# Shaping a minibinder against a Fibrobacter diguanylate cyclase

The target was a diguanylate cyclase from Fibrobacter sp. UWEL, possibly just one domain of the full protein. Enzymes of this family make the bacterial signalling molecule cyclic di-GMP.

Target sequence: MVRKRLNMTGIMLDLNGFKAINDTQGHSVGDQALISAAEIFRRGVEDLGIVIRYAGDEFIIMINSQDDIDISTCMSNIRDGFQEFNKNSGASYKLSVSMGFCKLNLDAISVDEFLNEIDSRMYEDKKAYYAKNTQVDRRRS

Starting binder, 64 residues: MLNLFKKKGSKSKAKIVGPEPEKVELYEENTWAAYLKNSKGKRYVIYFKYDKDDKLKEILQEDL

The predicted pose of the binder on its target:
């Protein structure tokens, strides 16, 4: 009998500017960028959980913990890994990621609500990236 | 074992990037089970449930 354990945290991750890497440097370079990012995610999660490639340049990390220190360590490892890559790799591109997380607690939210929440939090992080780097056609206030 | 982007049957299903599970199997219709072990030797399983459009709908975990 399977016992359900709801002691997890999900992180939605999306690579900023991935389409531009493909468009300007080719699919082979884009694939290299995905592999590099995936390795950074794997190292960032360590033994706390698992990295899942959700679609294209979107990833989910499931952490077998709801401890704030475990969550912050994973996210800091990822940010540090991207900084190290950008500083030292010599790659023709820079890696940048948008992240959003949510603790899974079915007493408070459904699984569908949980998945929508981590996507929404990642998208808010991504909106800040777009506002700084790609988009000025919105109405000025 | 380095197979970060291998697709099963060219579907758009979620794919585990790492760490590599000890086993992955079809647990029941549209539900896959990935069996994992942390560095302390504790085993656990993560279940991935997909809908009819191959979109990931549920993620569940069980300690073993």
């Amino acid at each position: 009998m399977v016992r359900k354990r709801l002691n997890m945290t999900g992180i939605m991750l999306d690579l900023n500017g991935f389409k531009a890497i493909n468009d300007t440097q080719g699919h082979s370079v884009g694939d290299q960028a995905l592999i590099s990012a995936a390795e950074i995610f794997r190292r960032g999660v360590e033994d706390l959980g698992i990295v899942i490639r959700y679609a294209g340049d979107e990833f989910i990390i499931m952490i077998n913990s709801q401890d704030d220190i475990d969550i912050s360590t994973c996210m800091s490892n990822i940010r540090d890994g991207f900084q190290e890559f950008n500083k030292n790799s010599g790659a023709s591109y820079k890696l940048s990621v948008s992240m959003g997380f949510c603790k899974l607690n079915l007493d408070a939210i459904s699984v569908d609500e949980f998945l929508n929440e981590i996507d929404s939090r990642m998208y808010e992080d991504k909106k800040a990236y777009y506002a700084k780097n790609t988009q000025v056609d919105r109405r000025r206030s | 074992m380095l197979n970060l982007f291998k697709k099963k049957g060219s579907k758009s299903k979620a794919k585990i990037v790492g760490p590599e599970p000890e086993k992955v199997e079809l647990y029941e219709e549209n539900t896959w089970a990935a069996y994992l072990k942390n560095s302390k030797g504790k085993r656990y399983v993560i279940y991935f449930k997909y809908d009819k459009d191959d979109k990931l709908k549920e993620i569940l975990q069980e300690d073993l």

The site on the target took in its N-terminal segment (M1 to M8), the strand from G49 to Y54, and neighbouring helices bearing R42 and V111. Every structure and binding effect here came from a prediction model's assessment of the interface, and nothing was measured.

At each step, a script applied one or more mutations to the best design so far, called the reference. Mutations always refer to the binder. The first reference was the starting design, which the model could not place on the target with confidence.

## The binder's strands and loops

Step 1 introduced Y44Q/E58L and ranked lower than the reference. It replaced an aromatic residue in strand 4 with a polar one, and an acid in strand 5 with a hydrophobic one. Neither design had a reliable placement, so no contacts could explain the drop.

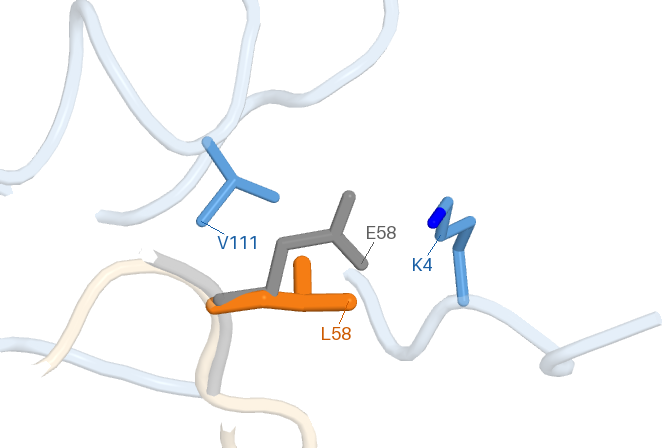
E58L near target K4 and V111, with the old side chain in gray, the new one in orange and target residues in blue. Only one of the repeated predictions is pictured each time, with dashes for its possible hydrogen bonds; the discussion ignores those that don't recur across predictions.

With D63E in step 2, the ranking stayed about level. This strand 5 mutation kept the negative charge and added a methylene group. The binder's position remained uncertain, and D63 was retained.

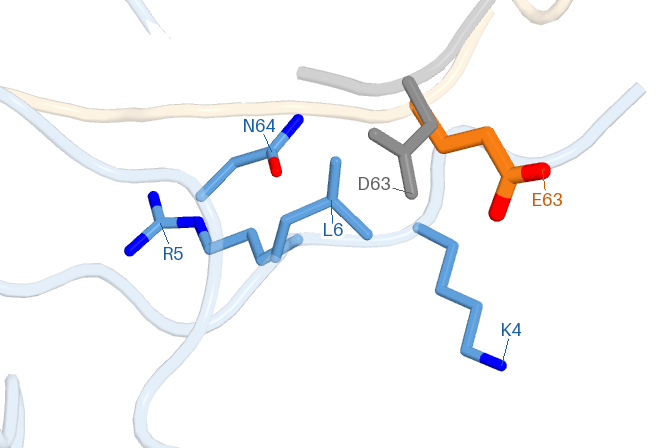
D63E with target K4, R5, L6 and N64.

V17F, in step 3, was inferior by the score. Phenylalanine is bulkier than valine and lacks the β-branching that suits a strand, but without a dependable model of the complex, the cause was unclear.

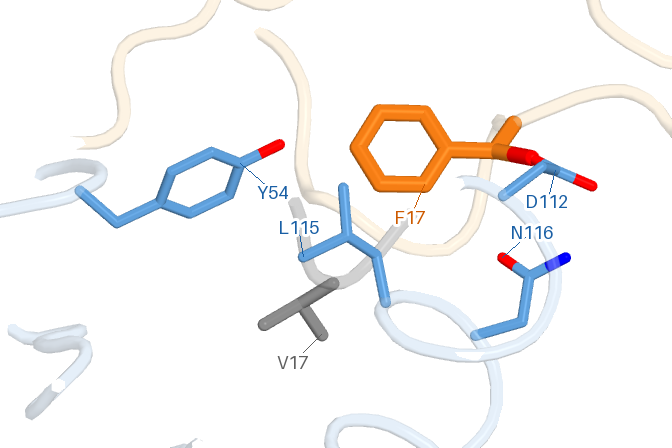
V17F, with the old binder laid onto the new pose, near target Y54, D112, L115 and N116.

Step 4 tried S12L/S39E, which was expected to hurt. Both small loop serines gave way to larger residues, one hydrophobic and one acidic. The docking was still unresolved, leaving no contacts to interpret.

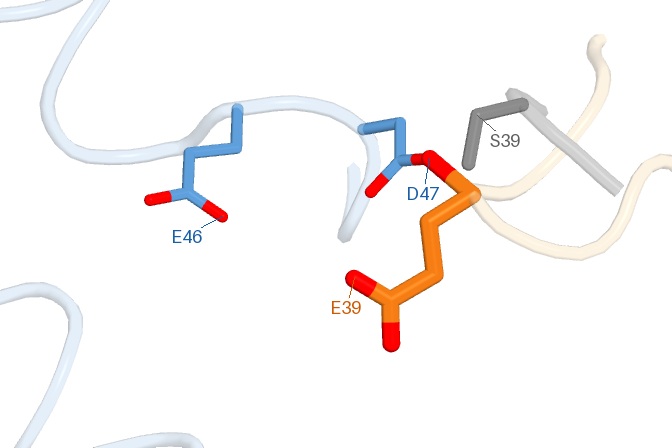
S39E beside target E46 and D47.

L4V/A14E/V17I/Y44L followed in step 5 and ranked lower. The mutations touched the N-terminal loop and strands 1 and 4, and the drop could not be pinned on any of them. The binder again had no trustworthy placement.

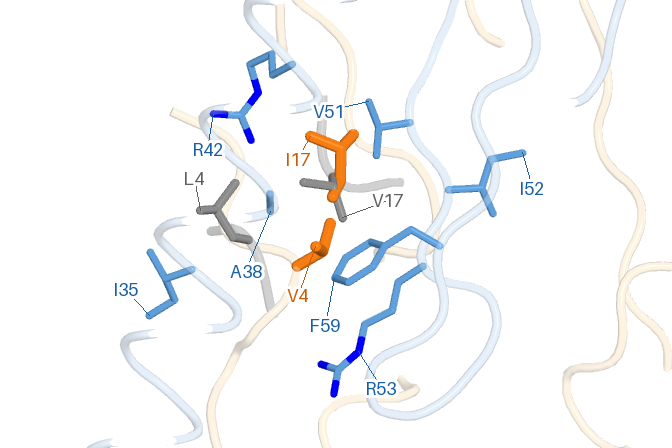
V17I and L4V with target I35, A38, R42, V51, I52, R53 and F59.

In step 6, L36V/Y47I was predicted to weaken binding. It put β-branched residues into strands 3 and 4, but the binder found no settled position to explain the result. The starting design remained the reference.

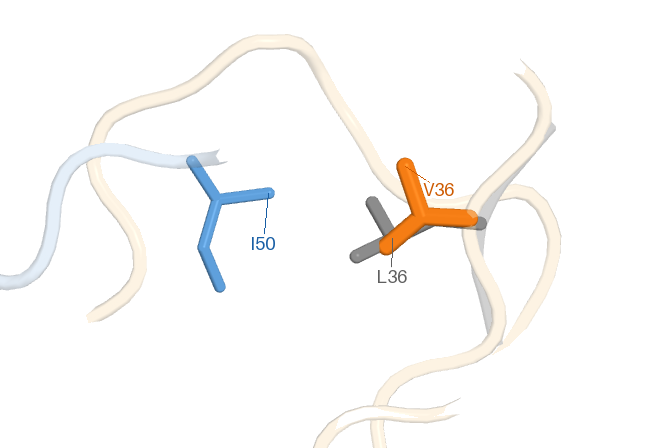
L36V near target I50.

## Strand 1 and the target edge around V51

Step 7 made the single mutation G18Y, and the modelled interface improved greatly. The binder now docked with confidence. Where glycine had offered no side chain, Y18 lay against the target's R42, V45, E46 and V51 and hydrogen-bonded to the backbone of E46. Its own backbone paired with that of target V51.

Tyrosine plausibly suited this spot because its ring could cover the valines and the carbon stretches of the charged side chains, while its hydroxyl could reach a polar partner. It also favors strand geometry more than flexible glycine does. This design became the reference.

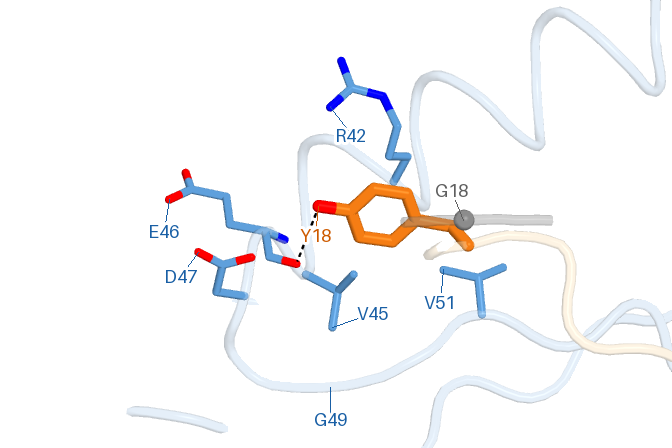
G18Y among target R42, V45, E46, D47, G49 and V51.

V17I/Y18V/Y27P/L36Y, in step 8, ranked far lower, and the model could no longer place the binder reliably. In the reference, V17 and Y18 had paired with target V51, Y27 had hydrogen-bonded to target R3, and L36 had grazed target I50. Losing the ring at 18 was a likely contributor, though proline, which cannot donate a backbone hydrogen bond, may also have disrupted strand 2.

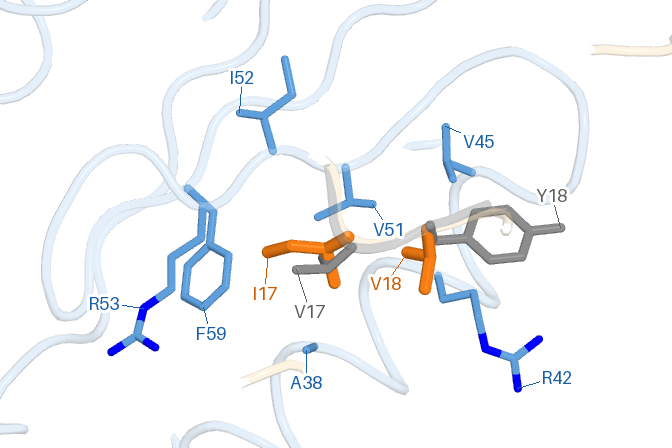
Y18V and V17I with target A38, R42, V45, V51, I52, R53 and F59.

Step 9, Y18N/E58Q, was inferior by the score. N18 kept the backbone pairing with target V51 and still touched R42 and V51, but it did not reach V45 or E46. Position 58 only brushed target R5 in either form. The contacts pointed toward asparagine being too short, although the charge lost at 58 could have mattered too.

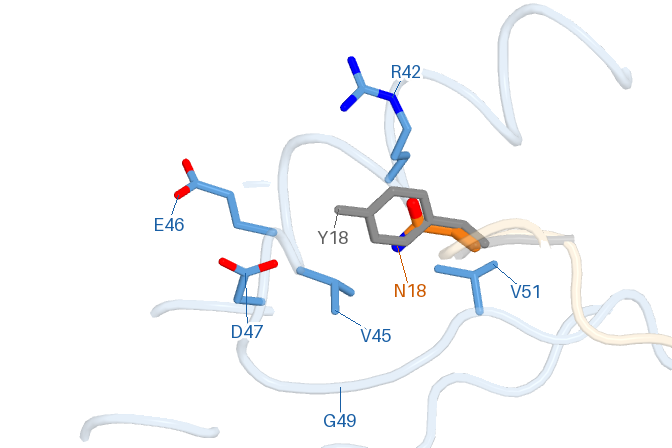
Y18N facing target R42, V45, E46, D47, G49 and V51.

In step 10, K15E/I46L was predicted to strengthen binding. Position 15 kept its backbone hydrogen bond to target R53, and L46 rested on target I50 as isoleucine had. Elsewhere, binder E58 settled against target R5. An acid might suit the neighbourhood of R53 better than a lysine, but no salt bridge appeared there and neither mutation was tested alone. Both were carried forward.

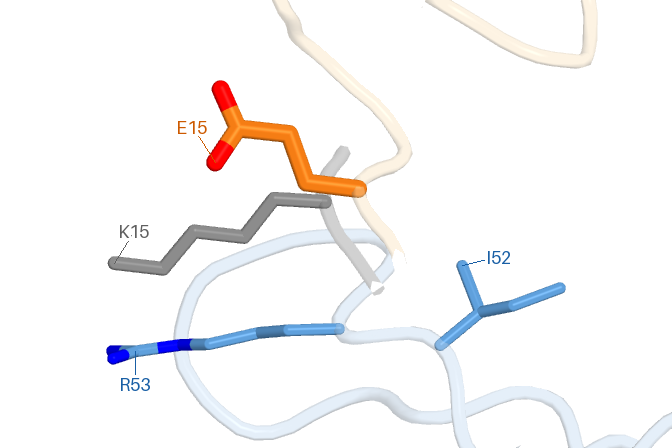
K15E alongside target I52 and R53.

## Strand 5 and the binder's loops

Step 11 brought S12Y/Y47W/I59Y/L60Y, and the modelled interface deteriorated sharply. Y12 gained contact with target A55, where serine had only skimmed Y54, but W47 lost its predecessor's hold on target R3. Y59 still met target L6 and M8, yet lacked the backbone hydrogen bond that I59 had made to L6. Y60 touched only target R3, whereas leucine had spanned R3, K4 and R5.

Binder Y27 and E58 also lost their contacts with the target's R3 and R5. Together, the bulky substitutions seem to have pried the binder away from the target's N-terminal strand.

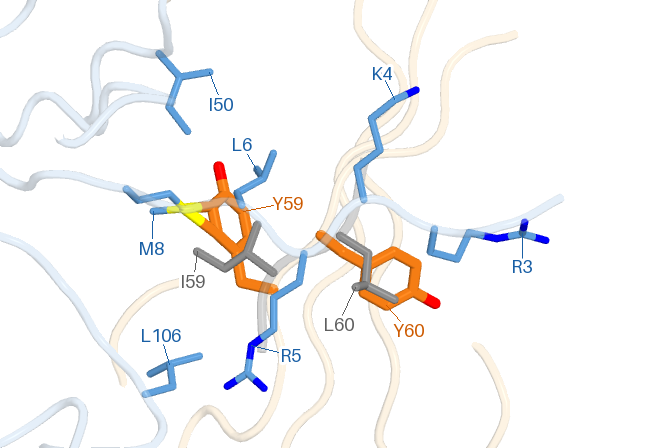
I59Y and L60Y with target R3, K4, R5, L6, M8, I50 and L106.

L4I/S12K/K55N/L60F ranked higher in step 12. I4 kept leucine's contact with target I52, and F60 covered the same R3 to R5 stretch of the target as L60. K12 lay against target Y54 and A55, and neighbouring binder K13 gained a backbone hydrogen bond to A55.

N55 gave up the lysine's contact with target V111 and its salt bridge to D112, but binder K7 now paired with D112. Binder F5 lost touch with target Y54. The longer pairing of strand 1 was a plausible source of the gain, though no mutation could be credited individually. All four entered the reference.

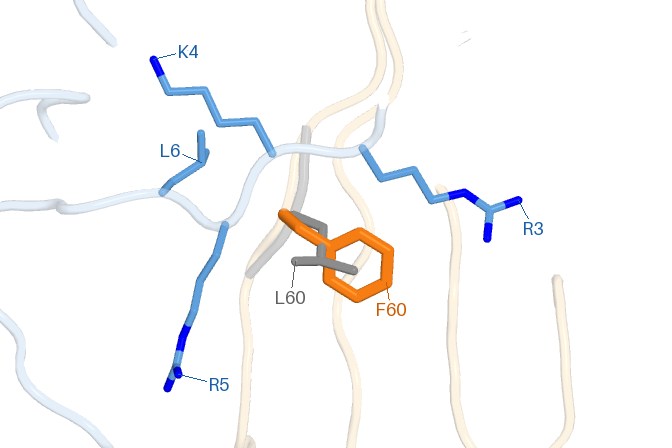
L60F against target R3, K4, R5 and L6.

In step 13, F5W/Y47F was expected to hurt considerably. Binder F5 had sat in a hydrophobic patch formed by the target's I52, I60, V111 and L115. Tryptophan kept V111 and L115 but traded I52 and I60 for Y54 and M62, and the bond between binder K13 and target A55 disappeared. F47 still touched target R3. The shift suggested that the larger ring fitted the patch poorly, although the missing hydroxyl at 47 could not be ruled out.

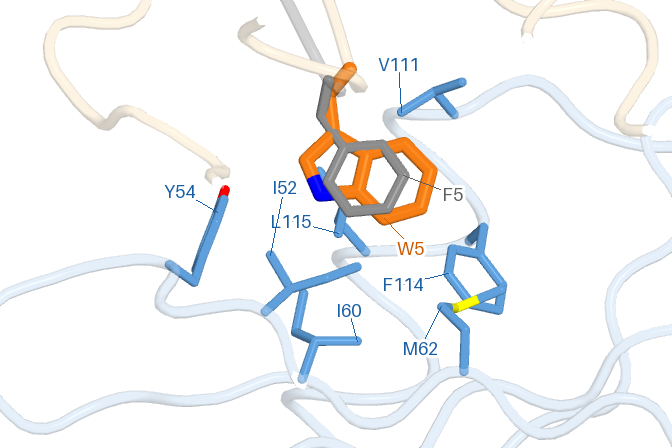
F5W among target I52, Y54, I60, M62, V111, F114 and L115.

Step 14 applied F60L and left the ranking essentially unchanged. Leucine lay across the target's R3, K4 and R5 just as phenylalanine had. Either hydrophobic side chain apparently served, which made L60F an unlikely driver of the gain in step 12. The reference kept F60.

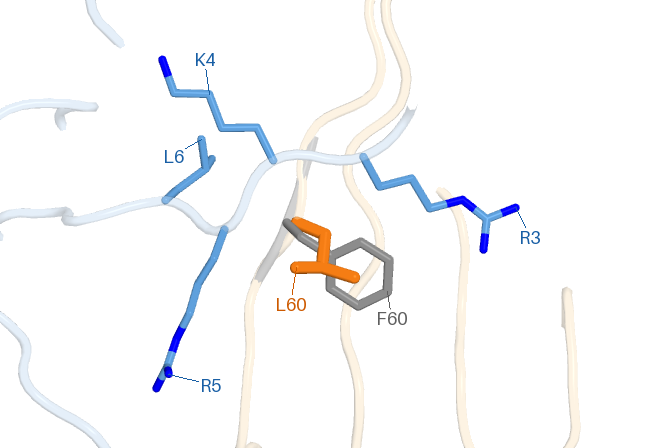
F60L beside target R3, K4, R5 and L6.

## Side chains along strands 1 and 5

V17L, in step 15, made no appreciable difference to predicted binding. L17 preserved the backbone bond and side-chain contact with target V51 and also reached target F59. Binder Y18 gained target A38 but lost V45, binder F5 lost target I60, and the bond from binder K13 to target A55 dropped out. Gains and losses may have cancelled, and V17 stayed.

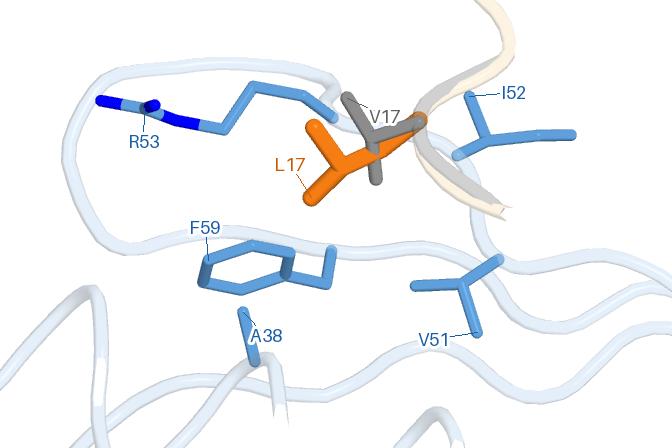
V17L with target A38, V51, I52, R53 and F59.

Step 16 tested Q61W, which ranked lower. Tryptophan kept glutamine's backbone bond to target K4 and its contact with L6, and added side-chain contacts with K4 and N64. The contacts alone did not explain the drop, though a large hydrophobic ring may have been a poor match for those polar neighbours. Q61 was retained.

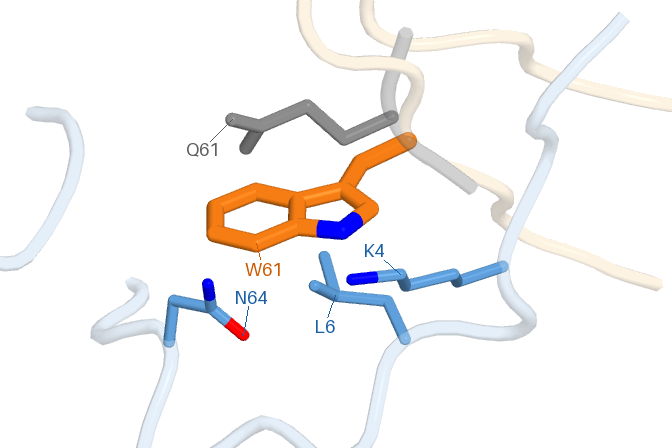
Q61W near target K4, L6 and N64.

After D63V in step 17, the design was about equal by the score. Aspartate had only grazed the target's M1 and V2, and valine made no consistent contact. As in step 2, this peripheral position seemed to matter little, and the reference was unchanged.

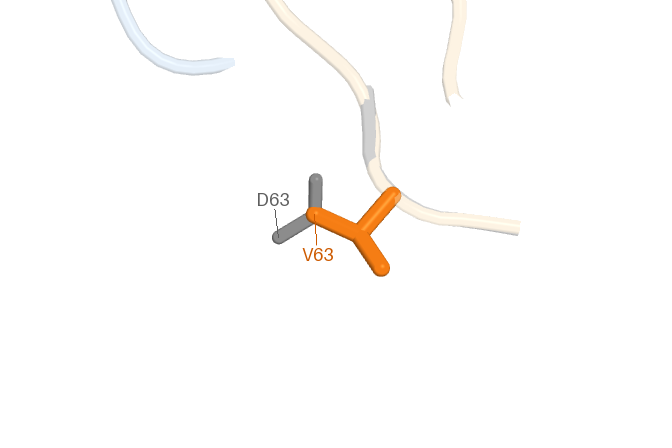
D63V, with no target residue close enough to be drawn.

Step 18, Y18G, was predicted to weaken binding severely. Glycine kept the backbone pairing with target V51, but the tyrosine's packing against R42, V45, E46 and V51 vanished, as did its hydrogen bond to E46. Binder K13, P19 and Y27 also lost contacts with the target's A55, I50 and R3, respectively. Because this mutation came alone, it showed that the modelled interface still depended heavily on the tyrosine.

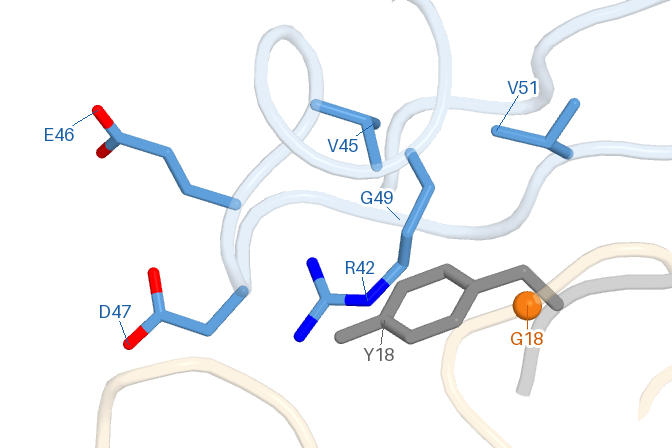
Y18G with target R42, V45, E46, D47, G49 and V51.

## The whole interface

The best design overall came from step 12 and carried L4I/S12K/K15E/G18Y/I46L/K55N/L60F. It ranked far higher than the start and had a confidently predicted interface.

Final binder: MLNIFKKKGSKKKAEIVYPEPEKVELYEENTWAAYLKNSKGKRYVLYFKYDKDDNLKEIFQEDL

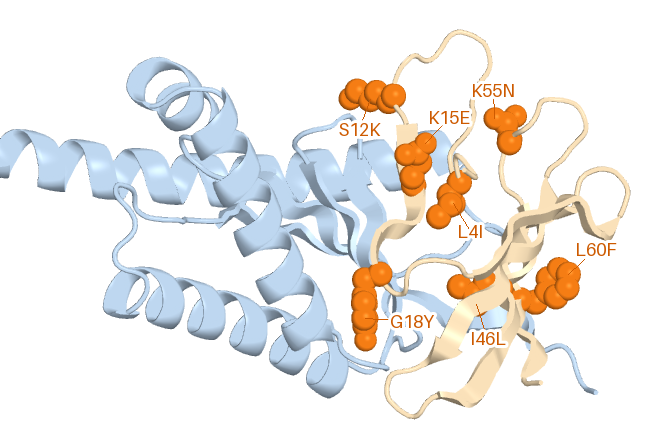
The final complex, with the target in pale blue, the binder in pale orange and side chains that differ from the start as orange spheres.

The predictions favor a binder that pairs backbone to backbone along two target edges. Strand 1 (K13, E15, V17 and Y18) runs along the target's V51 to A55, while strand 5 (I59 and Q61) pairs with its L6 and K4. The clearest side-chain preference is tyrosine at 18, covering the target's R42, V45 and V51 and bonding to the backbone of E46.

Moderately sized hydrophobic residues appear to suit the other packing positions: phenylalanine at 5 for the target patch of I52, I60, V111 and L115, valine or leucine at 17, isoleucine at 59, and leucine or phenylalanine at 60. The model also matches charges, with binder E58 and E62 opposite target R5 and R3, and binder K7 opposite target D112, though these pairs were not tested in isolation. Position 63 appears tolerant.

The predictions argue against shrinking position 18 and against tryptophan at 61. With less certainty, since the mutations came in groups, they also disfavor tryptophan at 5 and clusters of bulky aromatics that disturb the pairing with the target's N-terminal strand.